The target was the molybdopterin synthase sulfur carrier subunit from Alkalicoccus urumqiensis.

Target sequence: MGRWDGLDRRSTGEESISPGRTGKRGAGRMKILFFAGLKDQTGTEEVVWEKDEATVGEVREYVLSLFPHAYTVKQAMAAVNEEFVQETDTVHADDTVAFLPPVSGG

Starting nanobody, numbered sequentially along the chain: QVQLQESGGGLVQAGGSLRLSCVASGRTLTLDMTVWFRQAPGKERKFVAAIVEGRTFYAESVKGRFTISRDNAKNTVHLQMNSLKPEDTAVYYCHSDVNGTGRWYWGKGTQVTVSS

Computed backbone of the complex, before any changes:
């Protein structure tokens, strides 16, 4: 699968998956941010997942379900609300998860 | 050859502050994405903070006390370390994707020692 199929393929950096939605009913949504090569692989800077909670590992699997070719997400460093986390840590609704480029070992 | 150089380490009492800097040596170099690590004697190298595409990220143990920033005009990345604790004692390394090429470099490290 090489195609991202949100609303539109045009990406201007202001992309929204659910434009016009208020935060009231959608306040329990995870935001997932992509950086560096993952932005290229997914074609977007972010997606939203309507989920109450998931482990970091489950978030990676969700990303691969949306973008099967974004394989580097498996090695990406994960942060939740700007704090580095482990695979088994839980991400809750309203959290922001960021996948950062893997740091080469020295 | 490209080399990263850390500075600003030293001996400080608990509760004190230090400001580390990381600079790339060479002509027309930029620090595109930068991560600070630290390594205490006999321990693994651990993540401290990262700055990536204008966003900052921190280890839980330093969040609220340390601030990473980039000075684009000087091509320098800083780590402001406040409210230092003895457990922050380590050699601090910067690791950066110089010029955004995907080739990452390590600095030589700078010693930070926090006494109680």
């Amino acid at each position: 699968m090489g195609r991202w199929d949100g609303l539109d393929r045009r990406s201007t950096g202001e992309e929204s998956i659910s434009p016009g939605r208020t935060g009231k009913r959608g306040a329990g949504r995870m935001k997932i941010l992509f950086f560096a090569g993952l932005k290229d692989q997914t074609g977007t800077e972010e997606v939203v997942w309507e989920k109450d909670e998931a482990t970091v590992g489950e978030v990676r699997e969700y990303v691969l379900s949306l973008f099967p070719h974004a394989y580097t997400v498996k090695q990406a460093m994960a942060a939740v609300n700007e704090e580095f986390v482990q695979e088994t840590d839980t991400v809750h609704a309203d959290d922001t998860v960021a996948f950062l480029p893997p740091v080469s070992g020295g | 050859q490209v080399q990263l150089q850390e500075s600003g380490g030293g001996l400080v009492q608990a509760g004190g502050s230090l400001r580390l800097s990381c600079v790339a040596s060479g002509r027309t170099l930029t620090l595109d994405m930068t991560v600070w690590f630290r390594q205490a004697p006999g321990k693994e190298r651990k993540f401290v903070a990262a700055i990536v595409e204008g966003r900052t990220f921190y280890a839980e143990s330093v969040k609220g006390r340390f601030t990473i920033s980039r000075d684009n005009a000087k091509n320098t990345v800083h780590l402001q370390m406040n409210s230092l604790k003895p457990e922050d004692t380590a050699v601090y390394y910067c690791h950066s994707d110089v010029n955004g090429t995907g080739r990452w470099y390590w600095g030589k490290g700078t010693q930070v020692t926090v006494s109680s």

Every structure and binding effect described here was computed, and nothing was measured.

## Step 1: R55K

The first mutation replaced the binder's R55, a CDR2 residue lying against the target's F35, with lysine. Predicted affinity decreased, and the variant could not be placed reliably on the target. Lysine keeps the positive charge, so the contacts offered no clear explanation. The starting design remained the template.

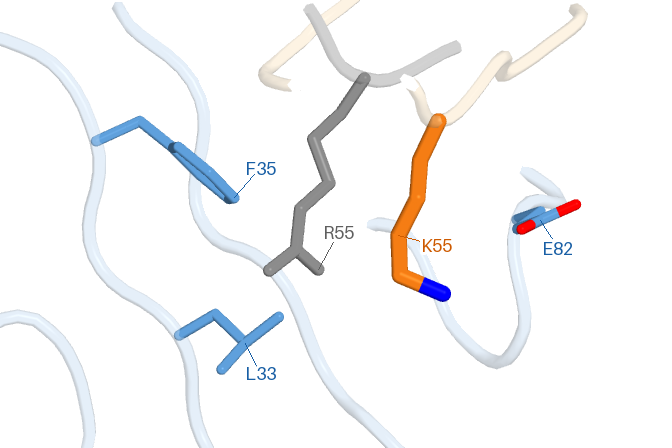
R55K near target L33, F35 and E82, with the old side chain in gray, the new one in orange and target residues in blue. These views use one predicted model apiece and draw its polar contacts as dashes; the description keeps to bonds found in a majority of the models.

## Step 2: W104S

The binder's W104, in CDR3, only grazed the target's S104. Replacing it with serine brought a large increase in predicted affinity, and this variant became the template.

The new serine made no lasting target contact. Elsewhere, binder M33 gained packing against target L100 and P101, and binder K63 formed a salt bridge with target E83. Removing a bulky ring that contributed little may have let the rest of the nanobody seat better.

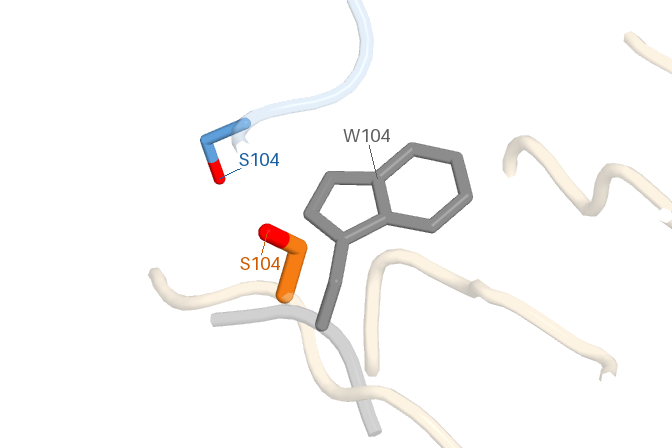
The binder's W104S beside the target's S104.

## Step 3: R55K

R55K was tried again on the new template, where the arginine both packed against target F35 and formed a salt bridge with E82. Predicted affinity was essentially unchanged, so the template kept arginine. Lysine preserved both contacts, suggesting that either long, positive side chain could serve here, although step 1 showed that this tolerance depended on the background.

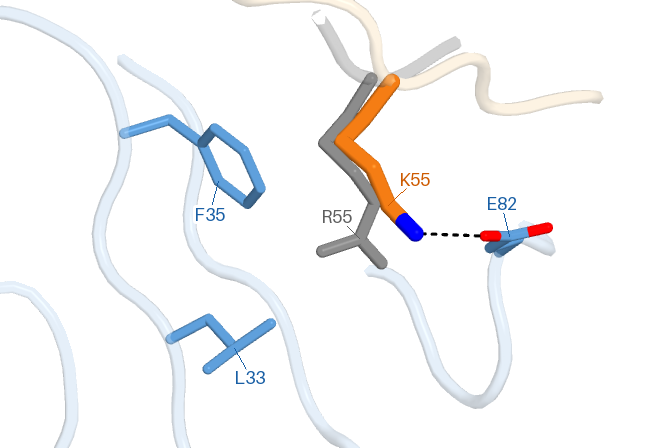
R55K with target L33, F35 and E82.

## Step 4: T56I

T56, in the binder's CDR2, made only glancing contact with target E82. With isoleucine there, predicted affinity decreased sharply. The contact stayed marginal, while the pose shifted and binder K63 lost its hydrogen bond to the backbone of target N81. The extra bulk may have disturbed this stretch of CDR2 without adding useful packing.

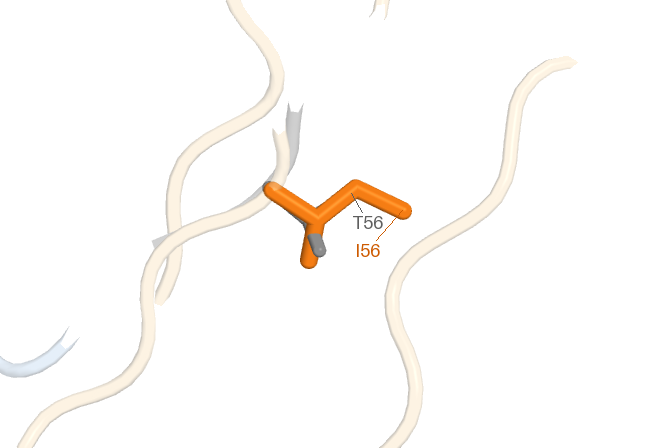
T56I, with no target residue close enough to be drawn.

## Step 5: V52Y

This mutation put tyrosine in place of the binder's V52, a CDR2 residue nestled against target F35 and L100. The result was a large decrease in predicted affinity.

In a shifted pose, the tyrosine reached target L33, F35 and E45. Binder M33 traded L100 and P101 for F34 and F35, binder E53 lost its packing on F35, and binder D32 came near the like-charged target E45. The ring was probably too large for the valine's space.

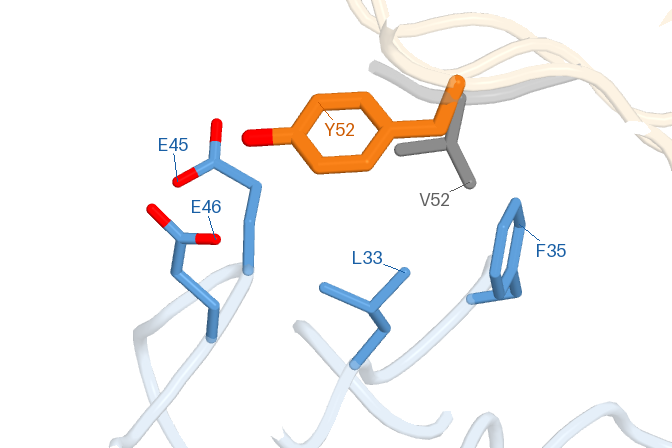
V52Y with target L33, F35, E45 and E46, the old binder laid onto the new pose.

## Step 6: V52N

Next, the same valine between target F35 and L100 became asparagine. Predicted affinity again decreased steeply. The nanobody adopted a different pose, with the asparagine touching F35 but no longer L100. Since asparagine is close to valine in size, its polar amide was likely a poor match for these hydrophobic neighbors.

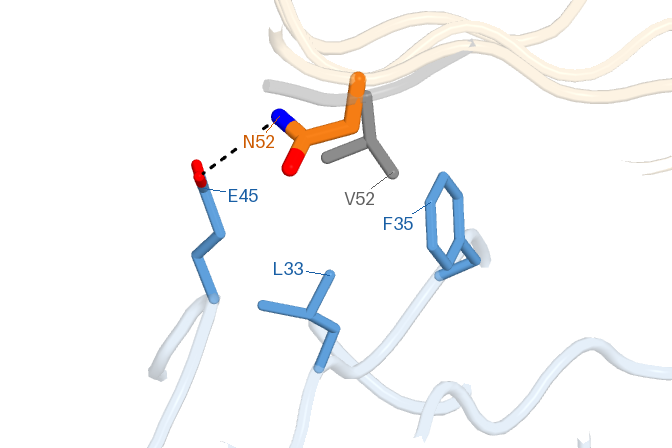
V52N with target L33, F35 and E45, the old binder laid onto the new pose.

## Step 7: M33E

The binder's M33, in CDR1, rested on target L100 and P101. Glutamate at this position decreased predicted affinity by a wide margin and left no dependable model of the complex. Burying a carboxylate against leucine and proline would cost it water without supplying a charged partner, which may explain the loss.

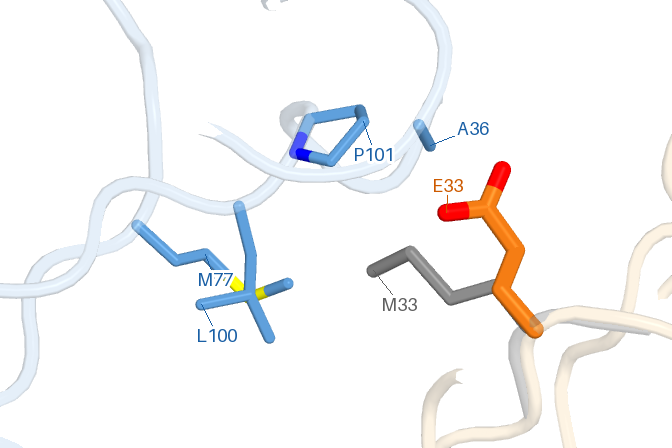
M33E laid onto the earlier pose, with target A36, M77, L100 and P101.

## Step 8: H95F

H95, at the base of the binder's CDR3, packed against target V103 and was changed to phenylalanine. A large decrease in predicted affinity followed. The new ring still met V103, but the pose moved and binder K63 lost its hydrogen bond to the target's N81 backbone. Histidine's smaller size or its polarity may have mattered, though the contacts did not settle which.

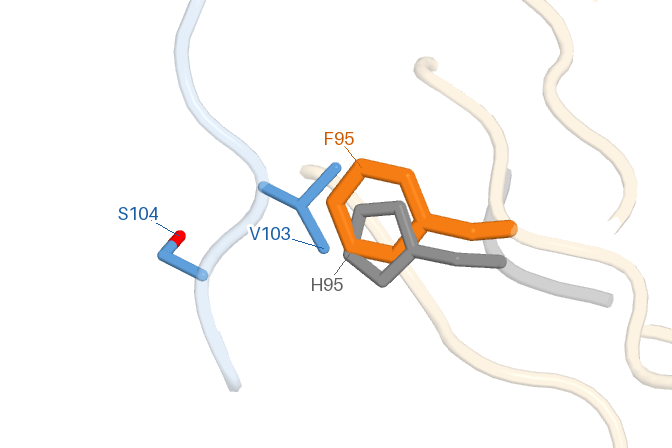
H95F beside target V103 and S104.

## Step 9: V52P

Proline was substituted for the binder's V52, which contacted target F35 and L100. Predicted affinity decreased greatly, and no convincing bound arrangement emerged. Although small and nonpolar, proline restricts the backbone and lacks an amide hydrogen, so it may have distorted CDR2.

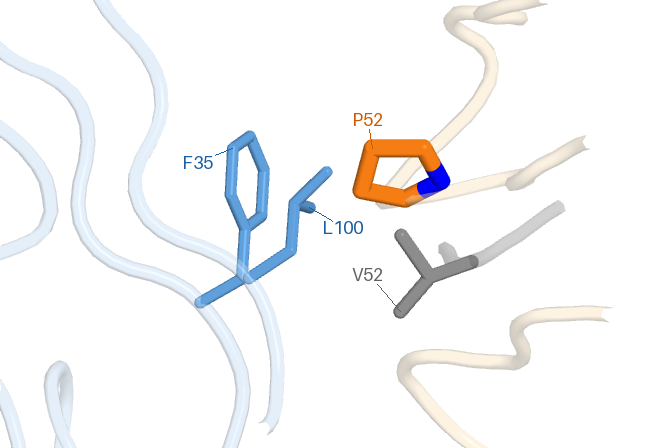
V52P with target F35 and L100.

## Step 10: E53I

The binder's E53, in CDR2, packed on target F35, hydrogen-bonded to the backbone of A36 and formed a salt bridge with K39. Changing it to isoleucine caused a large decrease in predicted affinity, with the binding mode left uncertain. Isoleucine offers hydrophobic surface, but presumably that could not compensate for losing both polar interactions.

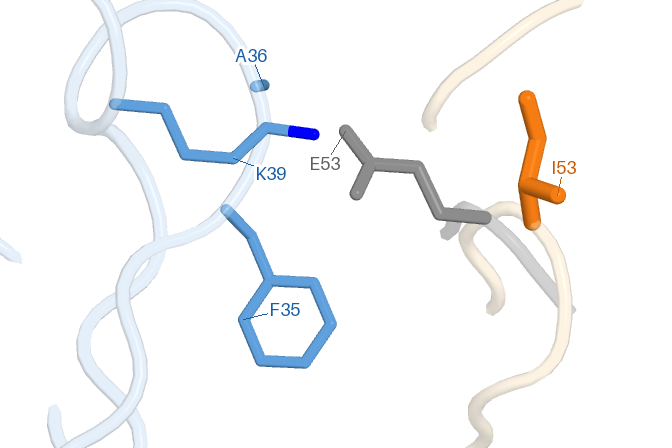
E53I laid onto the earlier pose, with target F35, A36 and K39.

## Step 11: E53N

Asparagine then took the place of the same glutamate, the partner of target F35, A36 and K39. Here too predicted affinity decreased sharply, and the pose was unresolved. Asparagine can hydrogen-bond but is shorter and neutral, suggesting that polarity alone was insufficient.

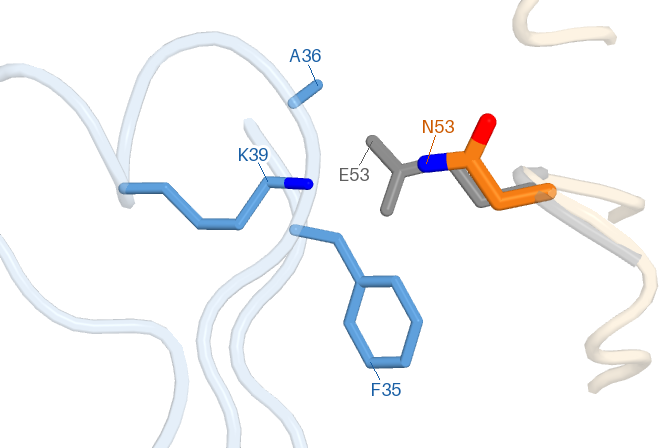
E53N laid onto the earlier pose, with target F35, A36 and K39.

## Step 12: F57Y

The binder's F57, in CDR2, sat among target F35, A79, E82, F84, A98 and L100. Tyrosine adds just a hydroxyl to that ring. The mutation produced a large decrease in predicted affinity and no trustworthy pose. This mostly hydrophobic pocket probably lacked either the room or a hydrogen-bonding partner for the added group.

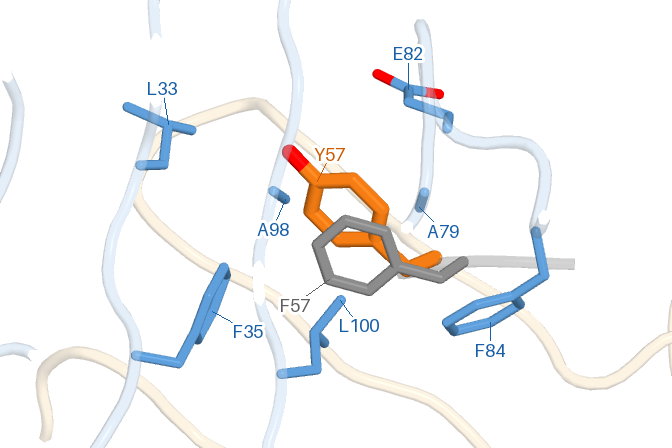
F57Y among target L33, F35, A79, E82, F84, A98 and L100.

## Step 13: E53Y

This step swapped the binder's E53, with its contacts to target F35, A36 and K39, for tyrosine. Predicted affinity decreased substantially, and the model found no settled placement. Hydrophobic, polar and aromatic replacements had now behaved alike, pointing to glutamate's charge and reach as the likely requirements.

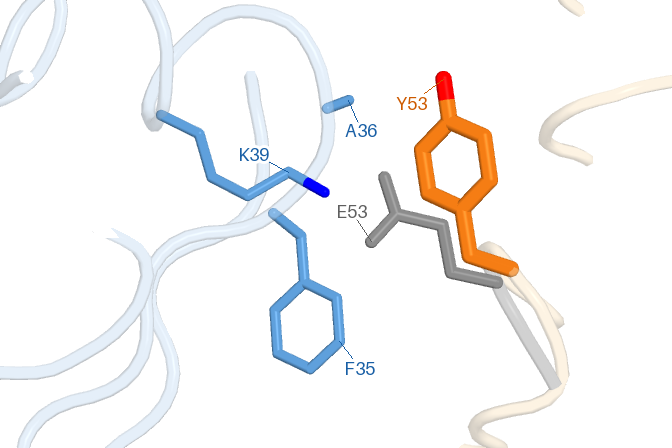
E53Y laid onto the earlier pose, with target F35, A36 and K39.

## Step 14: V35H

V35, in the binder's CDR1, lightly brushed target M77 and V103. Mutating it to histidine led to a steep decrease in predicted affinity. The histidine packed against V103, but binder W106 lost its own contact with that residue, and binder M33 lost target L100. The larger, more polar ring seemed to gain its contact at its neighbors' expense.

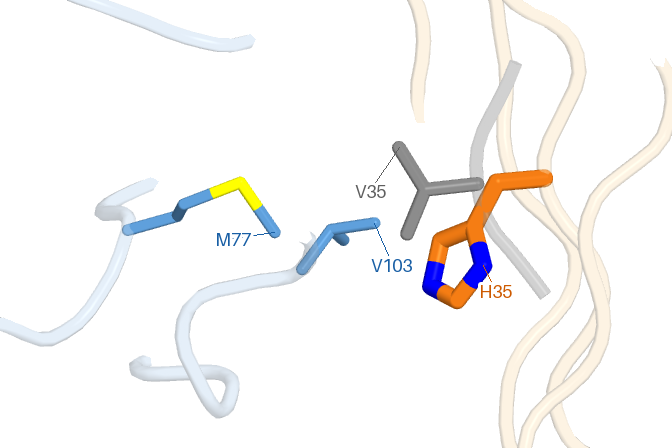
V35H near target M77 and V103.

## Step 15: A50I

The binder's A50, in CDR2, lay just within reach of target F84 and L100. With isoleucine in its place, predicted affinity decreased heavily.

The isoleucine did pack against both residues. However, the pose shifted, binder M33 lost L100, and binder Y58 lost its backbone hydrogen bond to F84. The larger side chain probably wedged apart surfaces that already fitted closely.

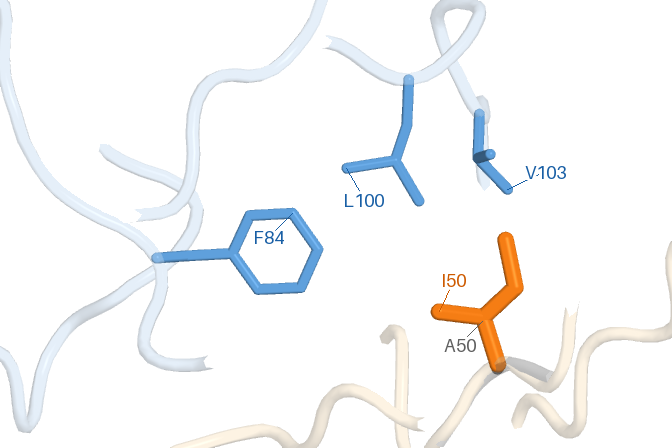
A50I with target F84, L100 and V103, the old binder laid onto the new pose.

## Step 16: T56A

The binder's T56, still only skimming target E82, was changed to alanine. Predicted affinity increased, and the mutation joined the template.

Alanine's contact with E82 was just as faint, and binder K63 lost its salt bridge to target E83, so the contacts did not explain the gain. Together with T56I, the result suggested that a small, unbranched side chain suited this part of CDR2.

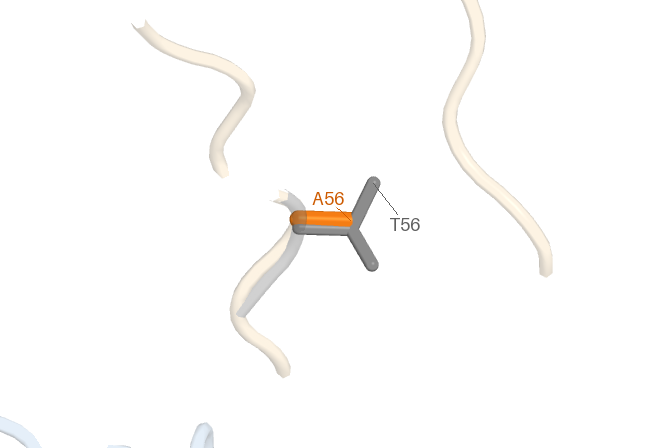
T56A, with no target residue near enough to be shown.

## The resulting design

The best design overall carried W104S and T56A. Its predicted affinity was far higher than that of the starting nanobody, and its interface was modelled with confidence.

Final sequence: QVQLQESGGGLVQAGGSLRLSCVASGRTLTLDMTVWFRQAPGKERKFVAAIVEGRAFYAESVKGRFTISRDNAKNTVHLQMNSLKPEDTAVYYCHSDVNGTGRSYWGKGTQVTVSS

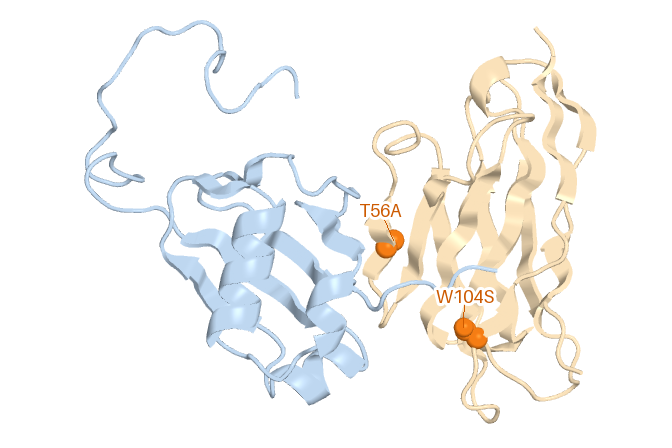
The final complex, with the target in pale blue, the binder in pale orange and the side chains that differ from the start as orange spheres.

## What this target wants

The predictions favored close-fitting nonpolar side chains over the target's F35, F84 and L100. On the binder, that meant phenylalanine at 57, compact valine at 52 and methionine at 33, with small residues at 35 and 50. Target V103 was covered by binder V35, F37, H95 and W106, while binder F47 met target M77 and F84. F37, F47 and W106 were never varied.

Around this core, the predictions favored glutamate at binder position 53, reaching target K39 and the A36 backbone. Position 55 faced target F35 and E82 and accepted arginine or, once W104S was present, lysine. Binder Y58 paired its backbone with target E82 and F84, and binder K63 hydrogen-bonded to the N81 backbone.

The changes to avoid, by these predictions, were added bulk at binder positions 35, 50, 52, 56 and 95, the charged or polar groups tried at 33, 52 and 57, proline at 52, and loss of the glutamate at 53. Both predicted gains came from shrinking side chains that made little target contact, to serine at 104 and alanine at 56.